# Side-chain swaps in a minibinder against AP complex subunit sigma

The target, AP complex subunit sigma: MIKAILIFNNHGKPRVSKFYQPYSEDTRQQIIRETFHLVSKRDENVCNFLGGLLIGGSDNKLIYRHYATLYFVFCVDSSESELAILDLMQVFVETLDKCFENVCELDLISHVDKVHNILAEMVMGGMVLETNMNEIVTQIDAQNKLEKSEAGLAGAPAHRDAYIFSN

The starting minibinder: GPEKLKTREDVLEFIMELGEETGDGEEIDEEVVRRVIMNLDDEGKEKVIEDLYEYLKRRPDIARSFKELVSMVAADVLWELKQRRRQ

The predicted pose of the binder on its target:
């Protein structure tokens, strides 16, 4: 089971945090701090997983990769294959890159709802739903088309995600 | 010098000129980019970051390393603003 999916930048700032367990806010913040500390110390040429960790009060593994300025991290239990999770992570990164046309950190902050919609197509309740990038992109494109139709029907401006950087 | 920039328009123009001059693999001083954005008040920071986002999306010819660095710095500034507003 996938317990969490986290994205950090090179300075340790969280960009995406998705938890599939009902952790308290204090536990969520502890997981975020501990995860970055562990993955940021490792050489990029070292194995992409850390096992036998008591994260969130359970014995879990961290599976991670460094993509330019971003660390992508999956916290999973022992039932998940490391190779399968690395493949899923690659699908996630490629999907982001396709949906945002060369994804950058501002995309993740400006369109956090779209990032979570992509995750919802891939993972539900910690269980993998879909691993085919074309299917994920098709569902995301359909959602975007529907949102434009609803905004046009109301006569309201398009979605204002860029305007809610600071609320 | 860049430490003298005080308006959103001047900060935006400075960063855009840096982007026009920066090729792939060239080192960019992250601290200079951060400092010119930090010269602005909170409203100015938000506005210049919105303008930078549109600039970077409209200019696929800009070096990817420059785009990544500016996006990281801008995202860090926005994150810090949001943290201050959470009381």
């Amino acid at each position: 089971m996938i317990k969490a999916i986290l994205i950090f930048n090179n300075h340790g700032k969280p960009r995406v945090s998705k938890f599939y367990q009902p952790y308290s806010e204090d536990t969520r913040q502890q997981i975020i701090r501990e995860t970055f500390h562990l993955v940021s110390k490792r050489d990029e040429n070292v194995c992409n997983f850390l096992g036998g960790l008591l994260i969130g009060g359970s014995d879990n593994k961290l599976i991670y990769r460094h993509y330019a300025t971003l660390y992508f991290v999956f916290c999973v239990d022992s039932s998940e294959s490391e190779l399968a999770i690395l493949d899923l992570m690659q699908v996630f990164v490629e999907t982001l890159d396709k949906c945002f046309e060369n994804v950058c950190e501002l995309d993740l902050i400006s369109h956090v709802d779209k990032v979570h919609n992509i995750l919802a197509e891939m993972v539900m309740g910690g269980m993998v739903l879909e691993t085919n990038m074309n299917e994920i992109v098709t569902q995301i494109d359909a959602q975007n088309k529907l949102e434009k139709s609803e905004a046009g029907l109301a006569g309201a401006p398009a979605h204002r995600d860029a305007y809610i950087f600071s609320n | 010098g860049p430490e003298k920039l005080k308006t959103r328009e001047d900060v935006l123009e400075f960063i855009m000129e840096l982007g026009e001059e920066t090729g792939d693999g060239e080192e960019i001083d992250e601290e200079v980019v951060r400092r010119v954005i930090m010269n602005l008040d909170d409203e100015g920071k938000e506005k210049v970051i919105e303008d930078l986002y549109e600039y970077l999306k409209r200019r696929p010819d800009i070096a990817r390393s420059f785009k990544e660095l500016v996006s990281m710095v801008a995202a860090d500034v926005l994150w810090e603003l949001k943290q201050r507003r959470r009381q």

The binder's third and fourth helices meet the target around Cys104, Glu105, Leu106 and Asp107, and near His11 and Arg15. All structures and binding outcomes here are computed, never measured.

Each mutant is built from, and compared with, the best design so far. Swapped residues belong to the binder, and the partners they touch belong to the target.

## Mutant 1

Q: Leucine replaces Val48 and Trp79, glycine Ser65, and aspartate Ser71. Ser71 hydrogen-bonds to the Glu105 and Leu106 backbone, Trp79 grazes Lys13, Pro14 and Arg15, and the others lack steady contacts. Harmful or helpful?

A: Helpful, by prediction, so all four stay. The pose shifts: Asp71 keeps those hydrogen bonds, Leu79 packs against Ile109, and binder Asp76 gains a salt bridge to Lys13. The hydrophobic pairing may help, but no swap is isolated.

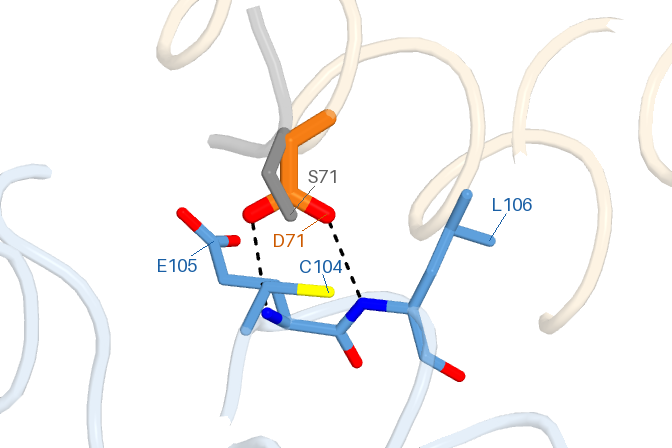
Aspartate (orange) in place of Ser71 (gray), beside target Cys104, Glu105 and Leu106 (blue). Only one of the repeated predictions is pictured each time, with dashes for its possible hydrogen bonds; some don't hold up in repeat predictions, and the text doesn't count them.

## Mutant 2

Q: Lys57 salt-bridges Asp107, Met72 rests against His11 and Glu105, and Ala75 against Glu105 and Leu106. Is binding better with isoleucine, tryptophan and proline, respectively?

A: No, it is predicted to be far worse, with no reliable pose. Isoleucine cannot form the bridge, and proline may kink the helix.

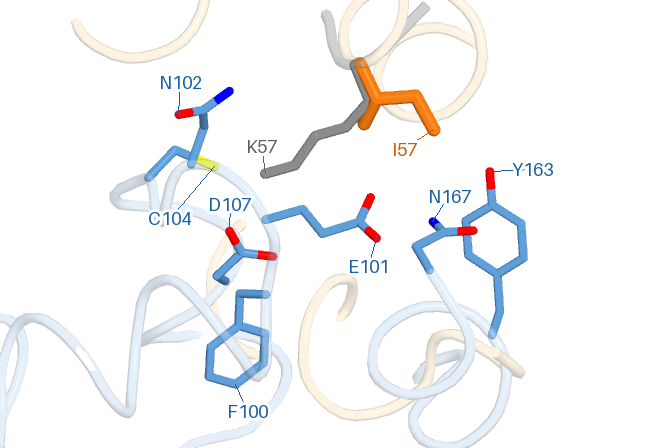
Isoleucine in place of Lys57, overlaid on the earlier pose near Asn102 and Asp107.

## Mutant 3

Q: Does binding survive proline in place of Asp71, leucine for Ala75 and phenylalanine for Leu78? Asp71 and Ala75 touch Glu105; Leu78 touches Ile109 and Ser110.

A: No, modelled binding weakens sharply, and placement is uncertain. Proline cannot make aspartate's side-chain hydrogen bonds, and the larger residues may crowd the interface.

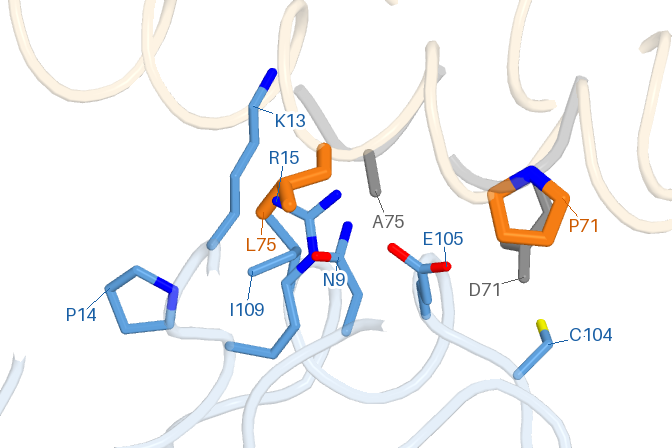
Pro71 and Leu75, overlaid on the earlier pose near Glu105 and Ile109.

## Mutant 4

Q: What would you expect from aspartate in place of Glu54, glutamate for Leu56 and arginine for Lys57? Glu54 has no steady partner, Leu56 brushes Leu106, and Lys57 bonds to Asp107 and the backbone from Phe100 to Asn102.

A: Binding is predicted to be much weaker, with no dependable pose. Arginine keeps the charge but may fit poorly, or Glu56 may unsettle the fold.

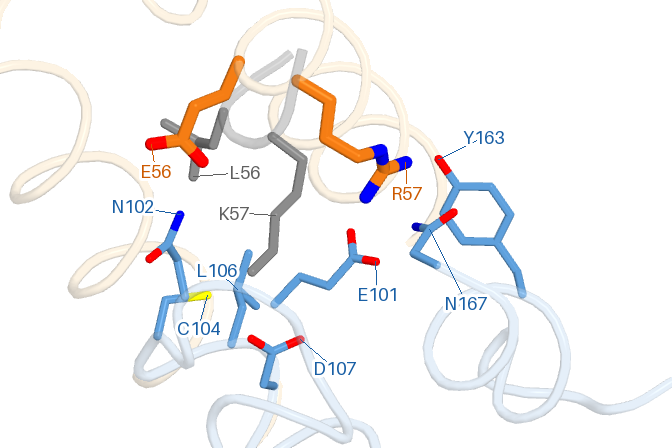
Arg57 and Glu56, overlaid on the earlier pose near Leu106 and Asp107.

## Mutant 5

Q: Glu50 and Glu54 lack steady contacts, while Met72 touches His11, Glu105 and Arg15. Are tryptophan, tyrosine and phenylalanine, respectively, harmful or helpful?

A: Very harmful, the prediction says. Trp50 and Tyr54 find no partner. Phe72 meets Asn9 and His11 but loses Glu105 and Arg15, perhaps lacking methionine's flexibility.

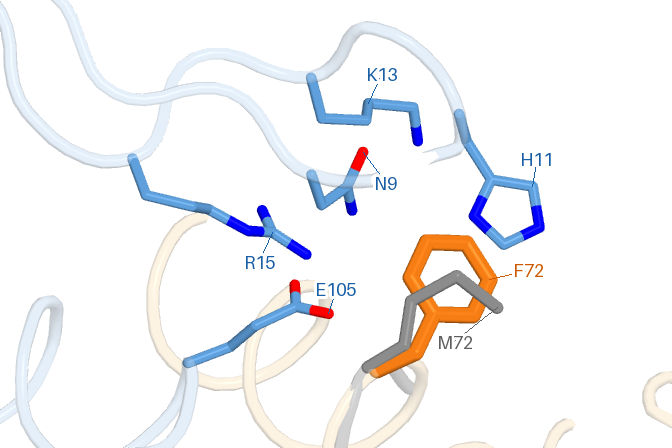
Phenylalanine in place of Met72, near Asn9, His11 and Glu105.

## Mutant 6

Q: Arg34 sits near like-charged Lys13, Ala74 against Leu106, and Leu79 against Ile109. Does the binder do better with histidine, glycine and valine, respectively?

A: No, computed binding is far worse and the pose unresolved. Smaller side chains may leave gaps, and glycine loosens helices.

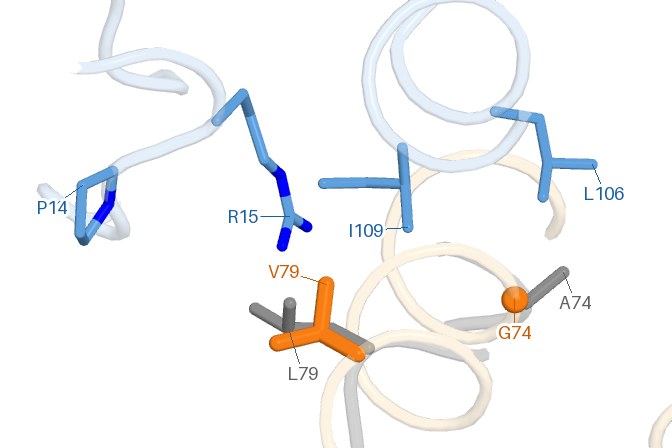
Val79 and Gly74, overlaid on the earlier pose near Leu106 and Ile109.

## Mutant 7

Q: Does binding withstand histidine in place of Arg34 (near Lys13), leucine for Ala75 (against Glu105 and Leu106) and glutamate for Lys82 (hydrogen-bonded to Ile109's backbone)?

A: No, predicted binding falls steeply, leaving no trustworthy pose. Leucine may again be too bulky at 75, though it never appears alone.

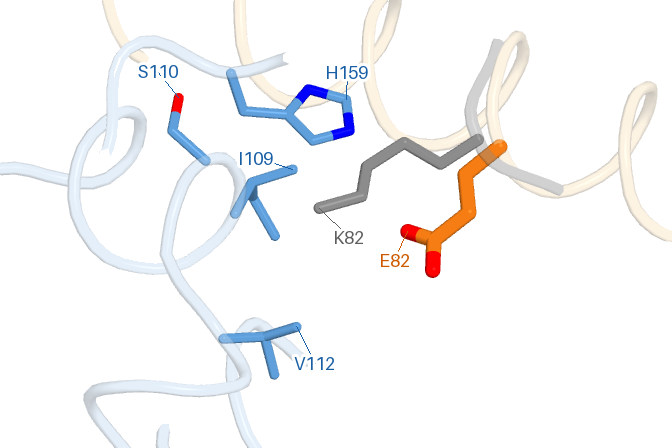
Glutamate in place of Lys82, overlaid on the earlier pose near Ile109 and Ser110.

## Mutant 8

Q: Lys57 pairs with Asp107, Ala75 touches Leu106, and Asp76 pairs with Lys13 and Arg15. What might alanine, glycine and glutamate, respectively, do?

A: They are predicted to weaken binding greatly; no clear pose emerges. Losing lysine's charge and alanine's packing could each contribute.

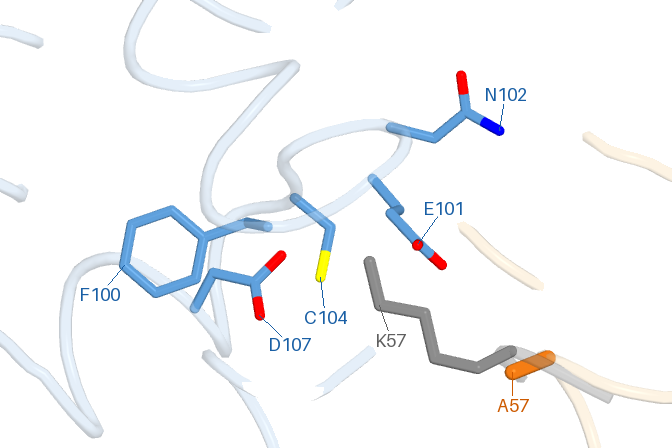
Alanine in place of Lys57, overlaid on the earlier pose near Asn102 and Asp107.

## Mutant 9

Q: Arginine replaces Glu54 (no steady partner), asparagine Asp71 (bonded to the target backbone), alanine Met72 (against His11) and glycine Ala74 (against Leu106). Harmful or helpful?

A: Strongly harmful in the model, with placement uncertain. Trimming two packing residues probably outweighs any relief of repulsion between Asp71 and Glu105.

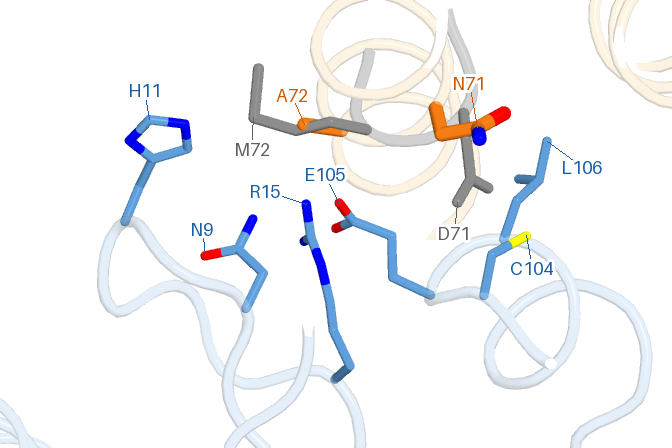
Asn71 and Ala72, near His11, Glu105 and Leu106.

## Mutant 10

Q: Is binding better with lysine in place of Arg34 (near Lys13), glutamate for Met72 (against His11 and Glu105) and leucine for Lys82 (against Ile109)?

A: No, it is predicted to be much worse, without a settled pose. Glu72 would plausibly repel Glu105.

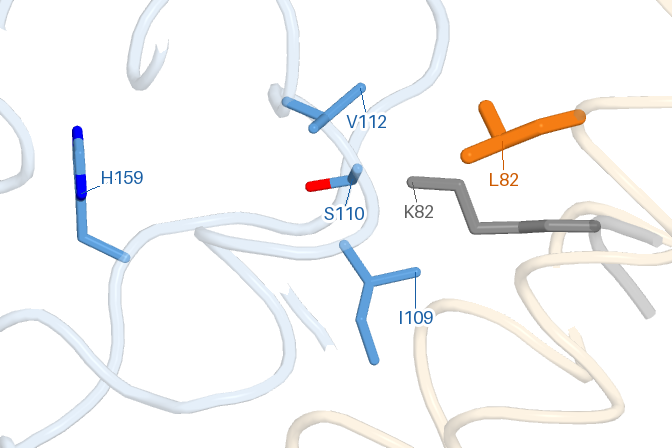
Leucine in place of Lys82, near Ile109 and Ser110.

## Mutant 11

Q: Asp71 bonds to the target backbone, Asp76 pairs with Lys13 and Arg15, and Leu78 touches Ile109. Does binding survive alanine, proline and phenylalanine, respectively?

A: No, computed binding drops heavily, and the pose is doubtful. Both carboxylates are gone, and proline probably distorts the helix.

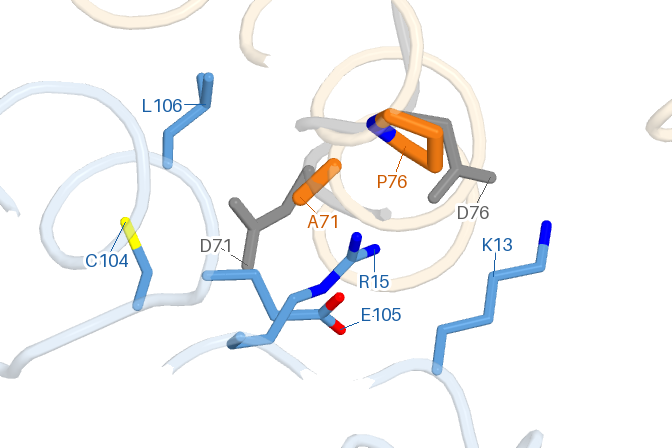
Ala71 and Pro76, overlaid on the earlier pose near Lys13, Arg15 and Glu105.

## Mutant 12

Q: What would you expect from isoleucine in place of Leu48, tyrosine for Glu54, serine for Met72 and glutamate for Gln83? Only Met72 has steady contacts, including His11 and Glu105.

A: Predicted binding is far weaker, with no credible pose. Serine may be too short to replace methionine's packing.

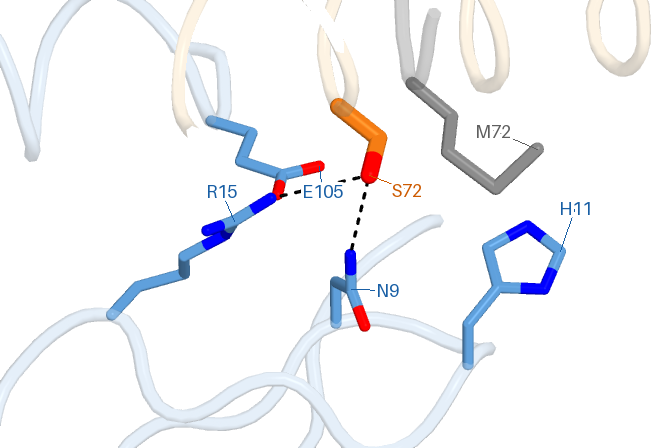
Serine in place of Met72, near His11 and Glu105.

## Mutant 13

Q: Tyrosine replaces Phe14, proline replaces Ala63 in a loop, and arginine replaces Lys67. None of the originals steadily touches the target. Harmful or helpful?

A: Helpful, by prediction, and this becomes the best design so far. The new residues also lack steady contacts, so the interface offers no explanation; proline might stiffen the loop.

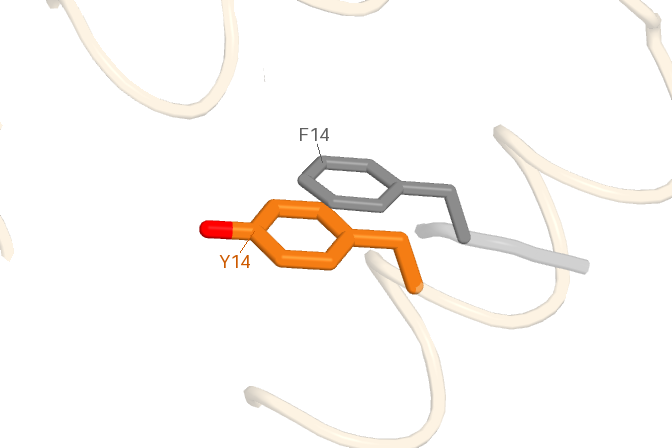
Tyrosine in place of Phe14, with no target residue close by.

## Mutant 14

Q: Is binding better with phenylalanine in place of Tyr14, lysine for Glu43, arginine for Tyr53 and tryptophan for Leu79? Tyr14 and Glu43 lack steady partners. Tyr53 packs against Leu106 and hydrogen-bonds to Asp107, and Leu79 touches Ile109.

A: No, modelled binding is worse. Arg53 salt-bridges Asp107 and Trp79 adds Arg15, but the pose shifts and binder Asp76 loses Lys13. The new contacts apparently fail to compensate.

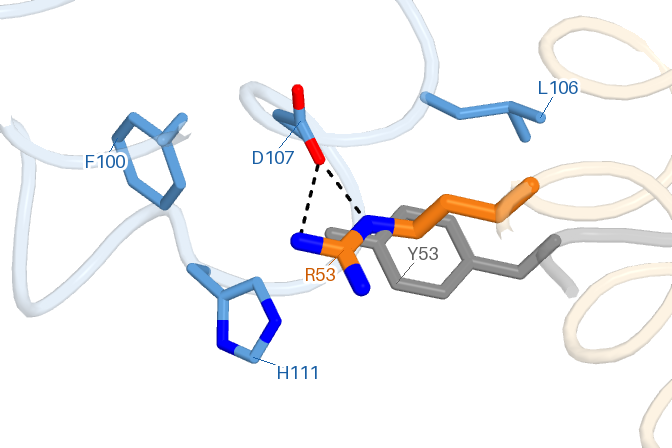
Arginine in place of Tyr53, near Leu106 and Asp107.

## Mutant 15

Q: Does binding survive alanine in place of Leu69 and Arg86, both without steady contacts, and isoleucine for Lys82, which hydrogen-bonds to Ile109's backbone?

A: Yes, and it is predicted to improve, so these swaps stay. Ile82 only grazes Ile109, Ala162 and Ile164, but binder Ile49, Glu50 and Leu78 now pack against Phe165, which may explain the gain.

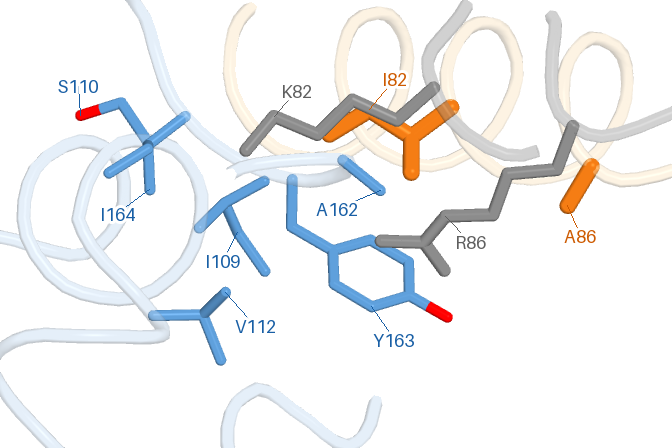
Ile82 and Ala86, near Ile109, Ala162 and Ile164.

## Mutant 16

Q: Tyr53 touches Leu106 and Asp107, Asp76 pairs with Lys13 and Arg15, and Leu79 meets Ile109. What might arginine, glutamate and phenylalanine, respectively, do?

A: They are expected to weaken binding. Arg53 bridges to Asp107 but loses Leu106, Glu76 keeps only Arg15, and Phe79 trades Ile109 for Arg15. Lost hydrophobic packing is a plausible cause.

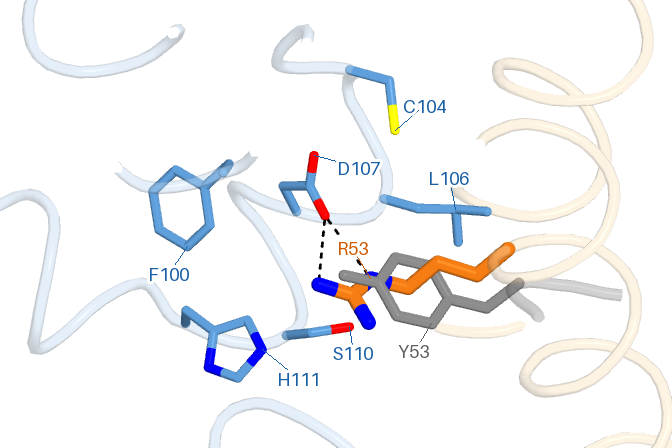
Arginine in place of Tyr53, near Leu106, Asp107 and His111.

## Mutant 17

Q: Tyrosine replaces Glu46 (grazing Phe165), phenylalanine Ala74 (against Leu106), isoleucine Leu78 (against Ile109, Ser110 and Phe165) and tryptophan Ile82 (grazing Ile109). Harmful or helpful?

A: Severely harmful, by prediction. Phe74 and Ile78 touch Leu106 and Trp82 meets Ile109, but the pose shifts and Phe165 loses its packing partners. Added bulk may displace the helix.

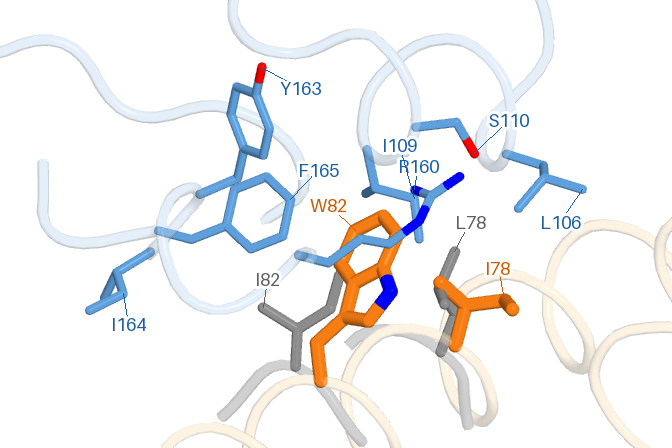
Ile78 and Trp82, near Leu106, Ile109 and Phe165.

## Mutant 18

Q: Is binding better with tyrosine in place of Glu46 (grazing Phe165), leucine for Glu68 (against Thr69) and valine for Ile82 (grazing Ile109, Ala162 and Ile164)?

A: No, computed binding is worse. Leu68 only brushes Thr69, and the other two have no steady partner. As the pose shifts, binder Ile49 and Glu50 lose Phe165 and Asp76 loses Lys13, probably explaining the decline.

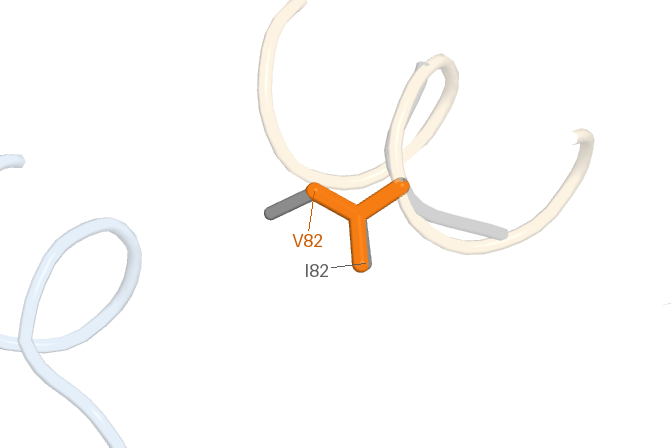
Valine in place of Ile82, with the old binder overlaid on the new pose and no target residue nearby.

## What this target wants

Mutant 15 is the best overall, predicted to bind far better than the start: GPEKLKTREDVLEYIMELGEETGDGEEIDEEVVRRVIMNLDDEGKEKLIEDLYEYLKRRPDIPRGFREAVDMVAADVLLELIQRRAQ

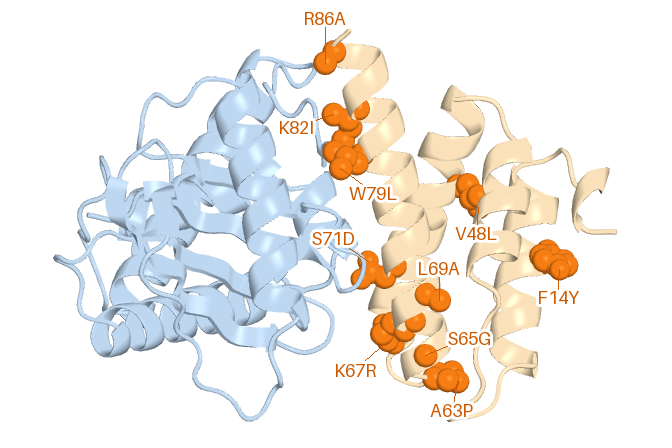
The final complex, with the target pale blue, the binder pale orange and changed side chains as orange spheres.

Because swaps always come in groups, individual preferences are inferences. The predictions favor three polar anchors on the binder: Lys57 for target Asp107 and the nearby backbone, Asp71 for the Glu105 and Leu106 backbone, and Asp76 for Lys13 and Arg15.

They also favor closely fitted packing. Binder Tyr53 and the small Ala74 and Ala75 surround target Leu106, flexible Met72 lies against His11 and Glu105, and Leu78 and Leu79 cover Ile109. Binder Ile49, Glu50 and Leu78 meet target Phe165.

The predictions argue against proline or glycine between binder positions 71 and 76, bulk at 74 and 75, aromatic rings at 78 and 79, arginine at 53, and replacing Lys57 or Met72.